The target was the peptidase A2 domain-containing protein from Sphingopyxis, and the sequence used may represent just one of its domains. The site lay across short strand segments and neighbouring loops.

Target sequence: MPEIEWRHDGRRIVIPAAILRADDPADLRFHPVTALVDTGATSSGIMPAVVEALDLAPVGKRLVKAAHGEAMVDTFVFRIGLFAGTSDRIQPSFPYVFDAIMGLRFGPSEHFDAIIGMDILGQCDFSIARNQSCRLTFG

Starting design, an 83-residue minibinder: SSKISNEEVKEMLREVIEKSKSEKFKTFGEIFLNGFEFIENSGFSEKEKEKYLKKVKIFSITLLRTVNKEEPKIFDFSEILNQ

Here is the predicted structure of the unmutated complex.
Amino acid sequence: MPEIEWRHDGRRIVIPAAILRADDPADLRFHPVTALVDTGATSSGIMPAVVEALDLAPVGKRLVKAAHGEAMVDTFVFRIGLFAGTSDRIQPSFPYVFDAIMGLRFGPSEHFDAIIGMDILGQCDFSIARNQSCRLTFG
Amino acid sequence: SSKISNEEVKEMLREVIEKSKSEKFKTFGEIFLNGFEFIENSGFSEKEKEKYLKKVKIFSITLLRTVNKEEPKIFDFSEILNQ
């Protein structure tokens, strides 16, 4: 099974990921993101800059709570690619791809430009050890 | 579109790793450069190597074009990315 092993910095659990359009499974073009691993998020999401970079069209809207009340937020369908490997190896193939993610657009952050939520993490084995070691197994 | 050689792509990835101010871009540069090295040193057949190197090259060029938009001054010969 594909696996990622890394150490967090004590502040946020982030990994490199790829966001791809969903309309052509053979299309290898992607936008590189720093993805926050967030068990507190029900849905995965991407920032506006990622939406623009991939020229994604919204497929619907969803009501979400915000600091100043409720807001209707656009939803998008995309693929998320993860780069499997141990610390000593890189997979030679295409990244492992989660298809048909219906995710939210969320506001800007200086630390990440995507969120991997429980819609993906619920399909994974995820662990954090007190030596800051993280492991994500998927596929 | 494939006028840029694998070695030129690898050299541009090294420039990203060395010069980019973005930890994100450096991380992806390392992922793809290591991908080239892994395939080149593998036990795969020459036909399999050609196939896999083509895929890593596509990913690498996509990254390099993104980096070039955001940090255009780190590349000596960015024009080759547009061919």

The site was largely nonpolar, with target Pro16, Ala17 and Pro32 in strands and Leu28, Phe30, Phe83, Pro92, Phe94 and Pro95 in loops. The binder faced it with helices 2 and 3 and the loop between them. The effect of each swap was inferred from predicted structures, so contacts and outcomes alike were computed rather than measured.

## Candidate 1

In the binder, Phe38 was changed to Leu and Phe59 to Arg. Phe38, in helix 2, had rested on target Pro92, and Phe59, in helix 3, on target Leu28, Phe30, Phe94 and Pro95. The candidate was predicted to fall far short of the starting design, and no reliable pose emerged. Placing a charge in that nonpolar patch was probably costly, though the lost ring at 38 may also have mattered.

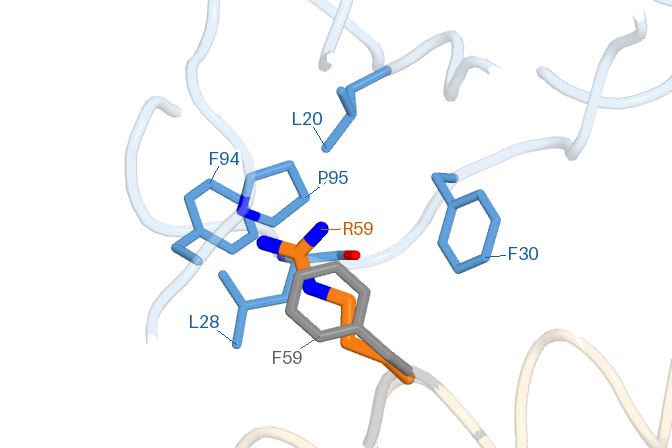
Phe59 to Arg is overlaid on the earlier pose, with the old side chain gray, the new one orange and target Leu20, Leu28, Phe30, Phe94 and Pro95 blue. Here and below, any dashes link polar atoms that lie close in one sampled model; the description keeps to bonds found in a majority of the models.

## Candidate 2

The swaps were Ile31 to Val in helix 2 and Tyr52 to Leu in helix 3. Ile31 had lain against target Pro16, while Tyr52 only grazed target Pro92. There was reason to expect much weaker binding than with the starting design. The binder could not be placed with confidence, and the two smaller side chains may have left gaps at the interface or within its fold.

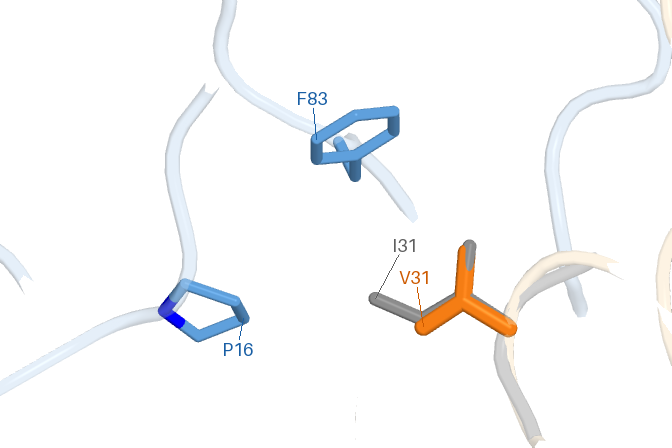
Ile31 to Val is overlaid on the earlier pose beside target Pro16 and Phe83.

## Candidate 3

This candidate combined Phe44 to Tyr, in the binder's loop, with Phe59 to Leu. Phe44 had touched target Pro92, and Phe59 the patch around target Phe30. Predicted binding improved, and with both swaps carried forward this became the best design so far.

Tyr44 stayed on Pro92, while Leu59 kept target Phe30, Phe94 and Pro95 but gave up target Leu28. Leucine may have fitted more easily between the aromatic rings, and tyrosine added a hydroxyl without sacrificing ring packing. Neither swap could be credited alone.

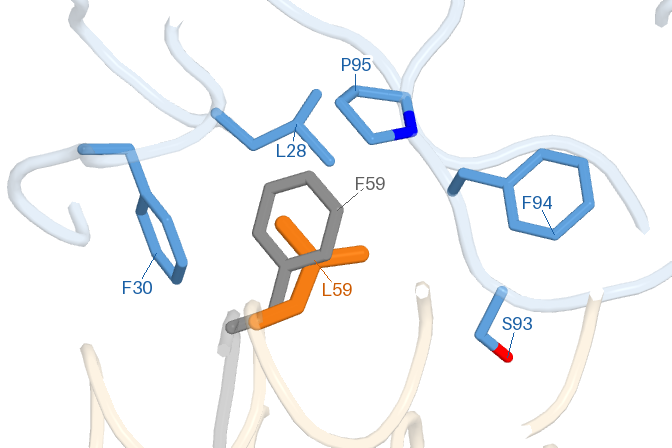
Phe59 to Leu is shown among target Leu28, Phe30, Ser93, Phe94 and Pro95.

## Candidate 4

Two helix 3 swaps followed, Leu59 to Phe and Thr62 to Ser. Leu59 had contacted target Phe30, Phe94 and Pro95, and Thr62 target Arg29 and Phe30. In the prediction, this binder badly underperformed the best design so far.

Phe59 regained target Leu28 but lost Phe94. Ser62 hydrogen-bonded to the backbone of Phe30 but no longer touched Arg29. The new bond apparently did not make up for the altered packing.

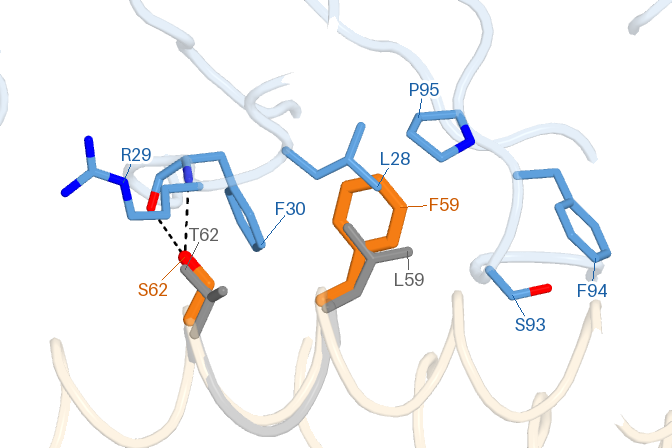
Leu59 to Phe and Thr62 to Ser are shown with target Leu28, Arg29, Phe30, Phe94 and Pro95.

## Candidate 5

In helix 2, Phe28 was changed to Leu and Ile39 to Glu. Phe28 had spanned target Pro16, Ala17, Phe30, Pro32 and Phe83, whereas Ile39 had no consistent partner on the target. The pair was expected to weaken binding greatly relative to the best design so far.

The leucine retained only Pro32 and Phe83, binder Ile31 lost Pro16, and Glu39 found no lasting contact. In this pose leucine seemed too small to replace the ring, although the new charge could also have disturbed the binder.

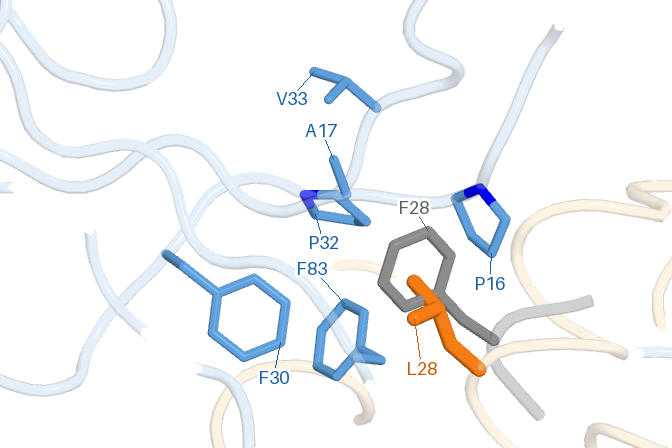
Phe28 to Leu is shown with target Pro16, Ala17, Phe30, Pro32 and Phe83.

## Candidate 6

The swaps were Gly35 to Ala in helix 2 and Ile58 to Thr in helix 3. Gly35 had just brushed target Ser93, and Ile58 target Leu28. Modelled binding was severely impaired compared with the best design so far, and no dependable pose was found. Such marginal contacts did not explain so large a loss.

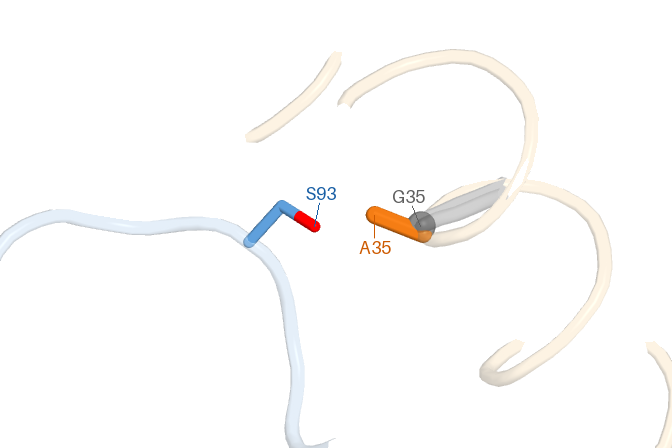
Gly35 to Ala is overlaid on the earlier pose next to target Ser93.

## Candidate 7

This binder carried Phe38 to Tyr and, in helix 3, Lys55 to Gln. Phe38 had covered target Gln91 and Pro92, and Lys55 had leaned on target Phe94. It was predicted to perform far below the best design so far.

Tyr38 kept Pro92 and hydrogen-bonded to the backbone of target Asp88, while the Gln91 contact passed to binder Tyr52. Gln55 still met Phe94. With so much packing retained, the contacts offered no clear cause.

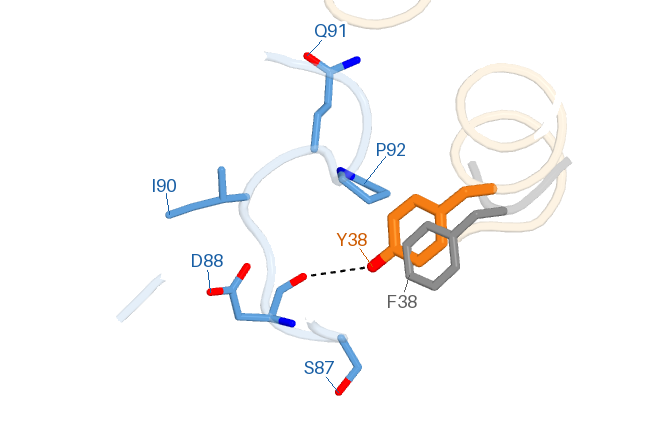
Phe38 to Tyr is shown with target Asp88, Ile90, Gln91 and Pro92.

## Candidate 8

Phe28 to Leu was paired with Leu59 to Thr. Both original side chains had touched target Phe30, with Phe28 extending toward target Pro16 and Leu59 toward target Phe94. There was reason to expect binding about as strong as with the best design so far, which was retained.

The pose, however, was different. Binder Leu28 now met target Ala22, while Thr59 hydrogen-bonded to target Arg21 and lay against target Asp23. The result therefore did not show that the original site tolerated these swaps.

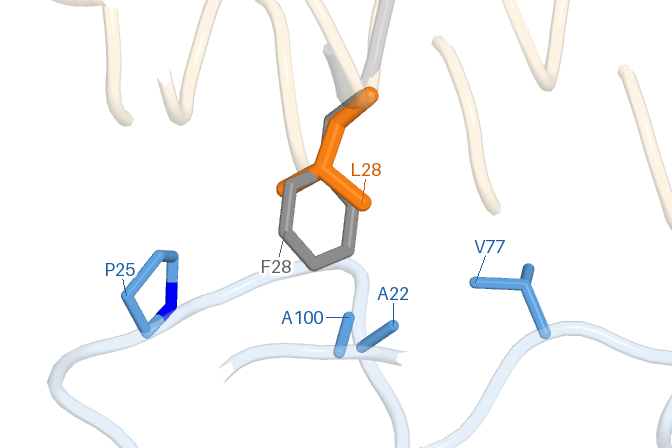
Phe28 to Leu is shown with the old binder laid onto the new pose, near target Ala22, Pro25, Val77 and Ala100.

## Candidate 9

The swaps were Phe32 to Ala, in helix 2, and Lys55 to Gln. Phe32 had contacted target Phe30, Phe83 and Ser93, and Lys55 target Phe94. Predicted binding was heavily impaired against the best design so far, with no trustworthy pose. Alanine probably left a cavity beside two target rings, but Gln55 had also appeared in the much weaker candidate 7 and could have contributed.

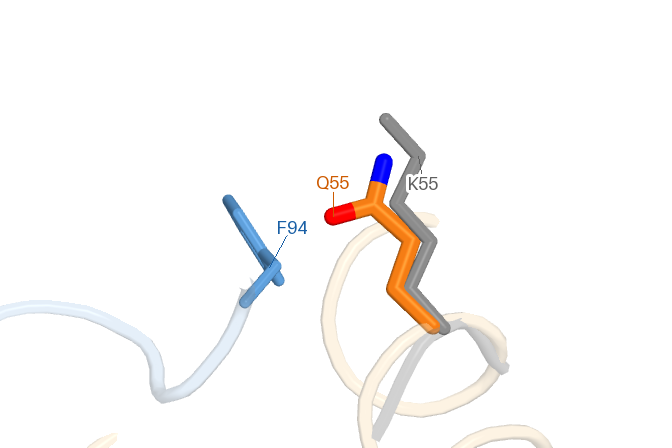
Lys55 to Gln is overlaid on the earlier pose beside target Phe94.

## Candidate 10

Two binder side chains were shortened, Phe38 to Ala and Leu59 to Ala. The first had touched target Gln91 and Pro92, the second target Phe30, Phe94 and Pro95. This binder trailed the best design so far by a wide margin in the prediction. Ala38 held no stable contact and Ala59 kept only Phe94, suggesting that methyl groups covered too little nonpolar surface.

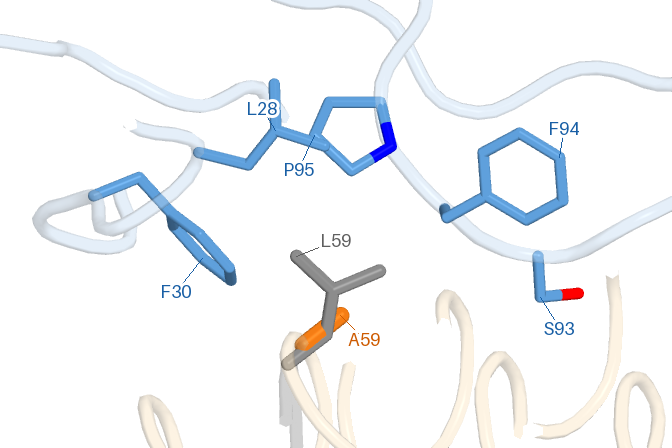
Leu59 to Ala is shown among target Leu28, Phe30, Phe94 and Pro95.

## Candidate 11

Ile39 to Val was combined with Glu70 to Ile in helix 3. Ile39 had no regular target contact, and Glu70 only skimmed target His31. Binding was expected to be much weaker than with the best design so far. Neither new residue engaged the target consistently, so the contacts left the loss unexplained.

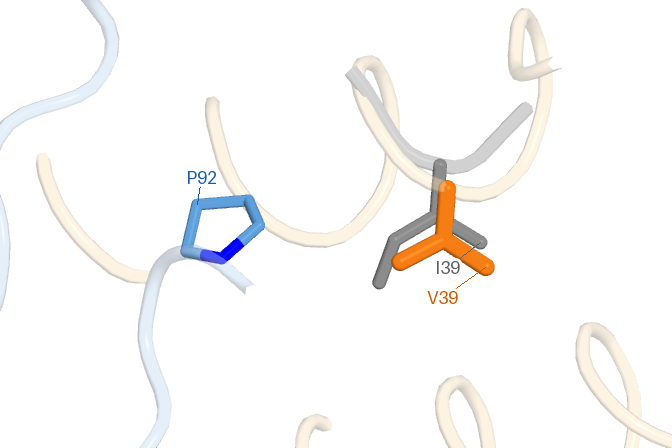
Ile39 to Val is shown near target Pro92.

## Candidate 12

The swaps, both in helix 2, were Phe25 to Gln and Ile31 to Met. Phe25 had made glancing contact with target Pro32, and Ile31 had sat against target Pro16 and Phe83. Computed binding was impaired relative to the best design so far.

Gln25 remained peripheral, while Met31 kept both partners and formed a backbone hydrogen bond with target Ser93. The cost may have come from methionine's flexibility or from losing Phe25 within the binder, but the contacts did not show it.

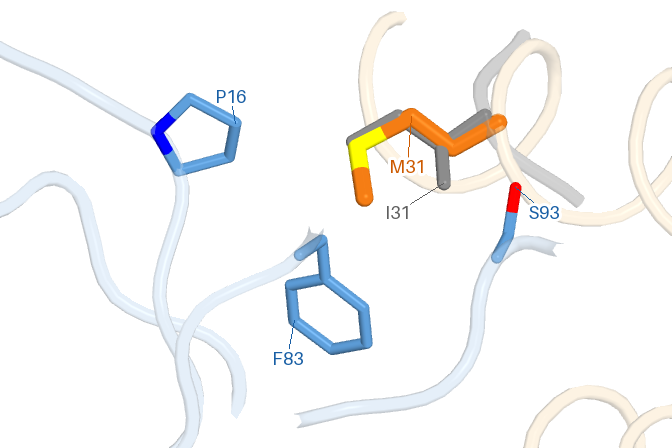
Ile31 to Met is shown with target Pro16, Phe83 and Ser93.

## Candidate 13

Leu59 to Phe was paired with Thr62 to Tyr. Leu59 had met target Phe30, Phe94 and Pro95, and Thr62 target Arg29 and Phe30. The binder bearing them was predicted to underperform the best design so far.

Both rings kept the earlier partners and added target Leu28, so broader contact did not ensure a better fit. The loss was smaller than in candidate 4, which differed only at position 62. Alongside Phe59, tyrosine thus seemed preferable to serine, perhaps because it still reached Arg29.

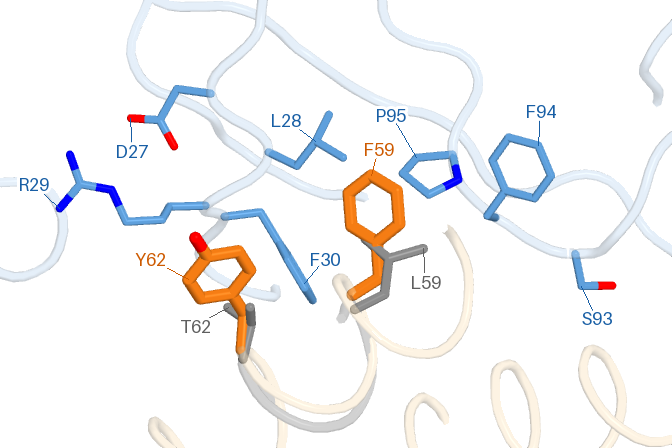
Leu59 to Phe and Thr62 to Tyr are shown with target Leu28, Arg29, Phe30, Phe94 and Pro95.

## Candidate 14

In helix 3, Leu59 was changed to Met and Thr66 to Ser. Leu59 had occupied the patch between target Phe30 and Phe94, and Thr66 had touched target Pro32. There was reason to expect far weaker binding than with the best design so far, and the pose was unresolved. Methionine's extra flexibility and the loss of threonine's methyl group may each have loosened the packing.

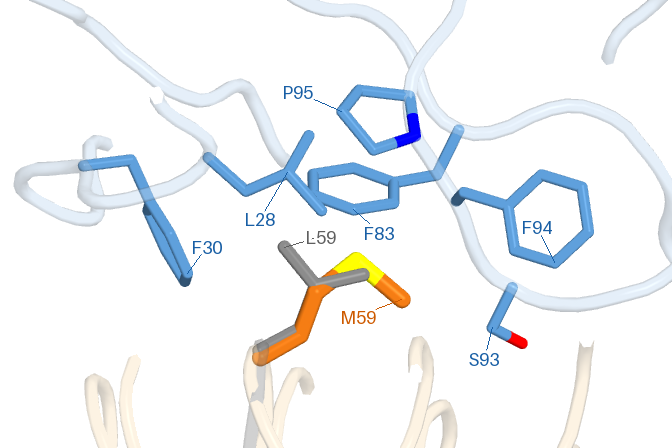
Leu59 to Met is overlaid on the earlier pose among target Leu28, Phe30, Phe94 and Pro95.

## Candidate 15

The swaps were Phe28 to Tyr and Leu59 to Phe. Phe28 had nestled among target Pro16, Ala17, Phe30, Pro32 and Phe83, with Leu59 also touching Phe30. Modelled binding was sharply impaired compared with the best design so far, and no convincing pose emerged. A hydroxyl may have been hard to accommodate in that nonpolar cluster, although the effect of Phe59 could not be separated.

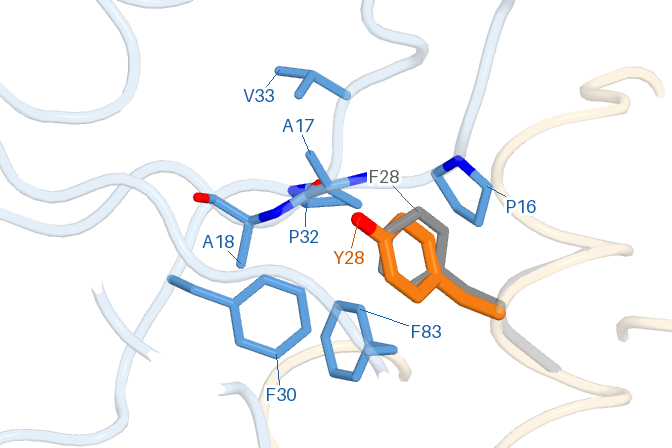
Phe28 to Tyr is overlaid on the earlier pose among target Pro16, Ala17, Phe30, Pro32 and Phe83.

## Candidate 16

Leu59 to Met was combined with Thr62 to Arg. Leu59 had contacted target Phe30, Phe94 and Pro95, and Thr62 target Arg29 and Phe30. This binder was predicted to do far worse than the best design so far and could not be reliably positioned. Arg62 may have been repelled by Arg29, but Met59, shared with candidate 14, was also a possible cause.

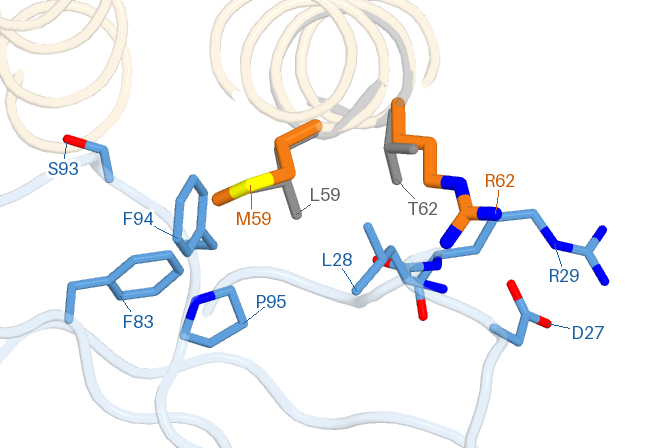
Thr62 to Arg and Leu59 to Met are overlaid on the earlier pose near target Asp27, Leu28, Arg29, Phe94 and Pro95.

## Candidate 17

The swaps were Lys24 to Ala, in helix 2, and Glu70 to Leu. Lys24 had formed a salt bridge with target Asp113, hydrogen-bonded to the backbone of target Pro32 and lain along Pro32 and Val33. Glu70 had scarcely reached target His31. Much weaker binding was expected than with the best design so far, and no pose was well supported.

Alanine could supply neither lysine's charge nor its reach, which probably removed a polar anchor. However, a nonpolar residue at 70 had also accompanied the large loss in candidate 11.

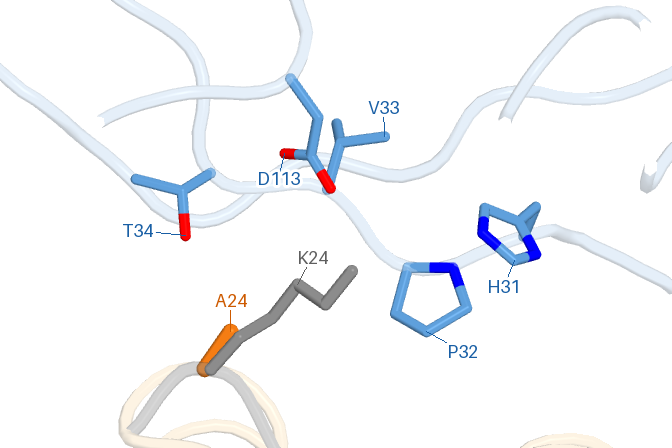
Lys24 to Ala is overlaid on the earlier pose beside target His31, Pro32, Val33 and Asp113.

## Candidate 18

In helix 2, Ile31 was changed to Leu and Gly35 to Gln. Ile31 had contacted target Pro16 and Phe83, while Gly35 lay just within reach of target Ser93. Predicted binding improved over the best design so far, and both swaps were kept.

Leu31 retained Phe83 but released Pro16. Gln35 settled against Ser93 and hydrogen-bonded to its backbone, and binder Tyr44 gained a hydrogen bond to the backbone of target Ile90. Glutamine apparently offered reach and a polar tip that glycine and alanine lacked, though Leu31 may have shared in the gain.

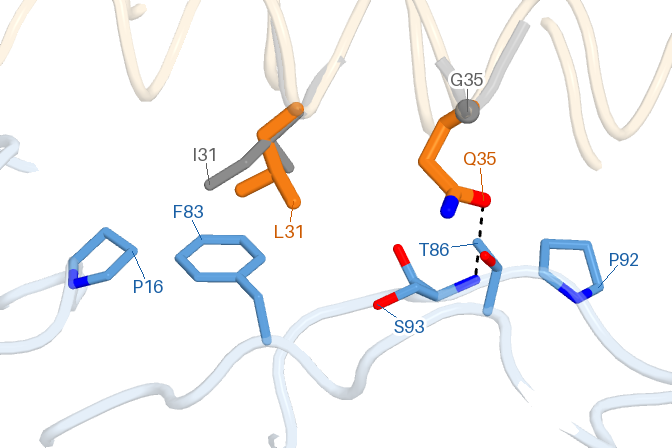
Ile31 to Leu and Gly35 to Gln are shown with target Pro16, Phe83, Pro92 and Ser93.

## The best design

Candidate 18 was the best overall, carrying Ile31 to Leu, Gly35 to Gln, Phe44 to Tyr and Phe59 to Leu. Its interface was modelled with confidence, and it was predicted to bind far better than the starting design.

Final sequence: SSKISNEEVKEMLREVIEKSKSEKFKTFGELFLNQFEFIENSGYSEKEKEKYLKKVKILSITLLRTVNKEEPKIFDFSEILNQ

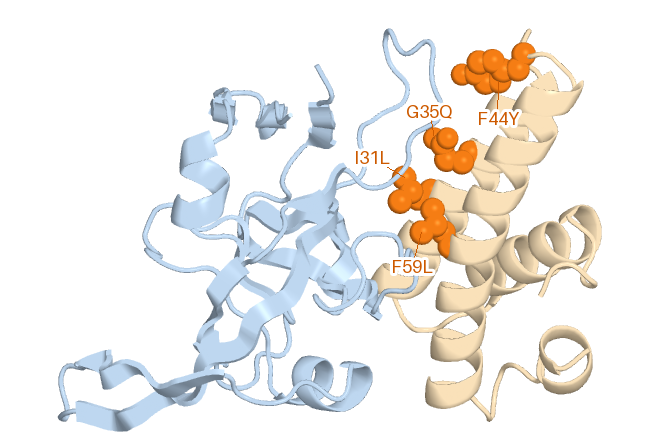
The final complex is shown with the target pale blue, the binder pale orange and the side chains that differ from the start as orange spheres.

## What the predictions favored

The predictions favored a nonpolar core on the binder, with Phe28 and Phe32 against target Phe30 and Phe83, Leu31 on Phe83, and Leu59 against target Phe30 and Pro95. Binder Phe38 and Tyr44 covered target Pro92, while Tyr52, Lys55 and Val56 met target Phe94. Threonines at binder positions 62 and 66 supplied compact packing on target Arg29 and Phe30, and on Pro32, respectively.

Around this core, the favored design placed polar groups where the target offered partners. Binder Lys24 reached target Asp113 and the Pro32 backbone, and binder Gln35 and Tyr44 bonded to the backbones of target Ser93 and Ile90.

Because swaps came in pairs, the cautions about individual positions were tentative. At this site the predictions argued against shrinking binder Phe28, Phe32 or Phe38, adding a hydroxyl at 28 or 38, placing arginine at 59 or 62, removing Lys24, or making Glu70 nonpolar. No candidate that replaced Leu59 was predicted to do better, and an extra contact or hydrogen bond did not by itself ensure stronger predicted binding.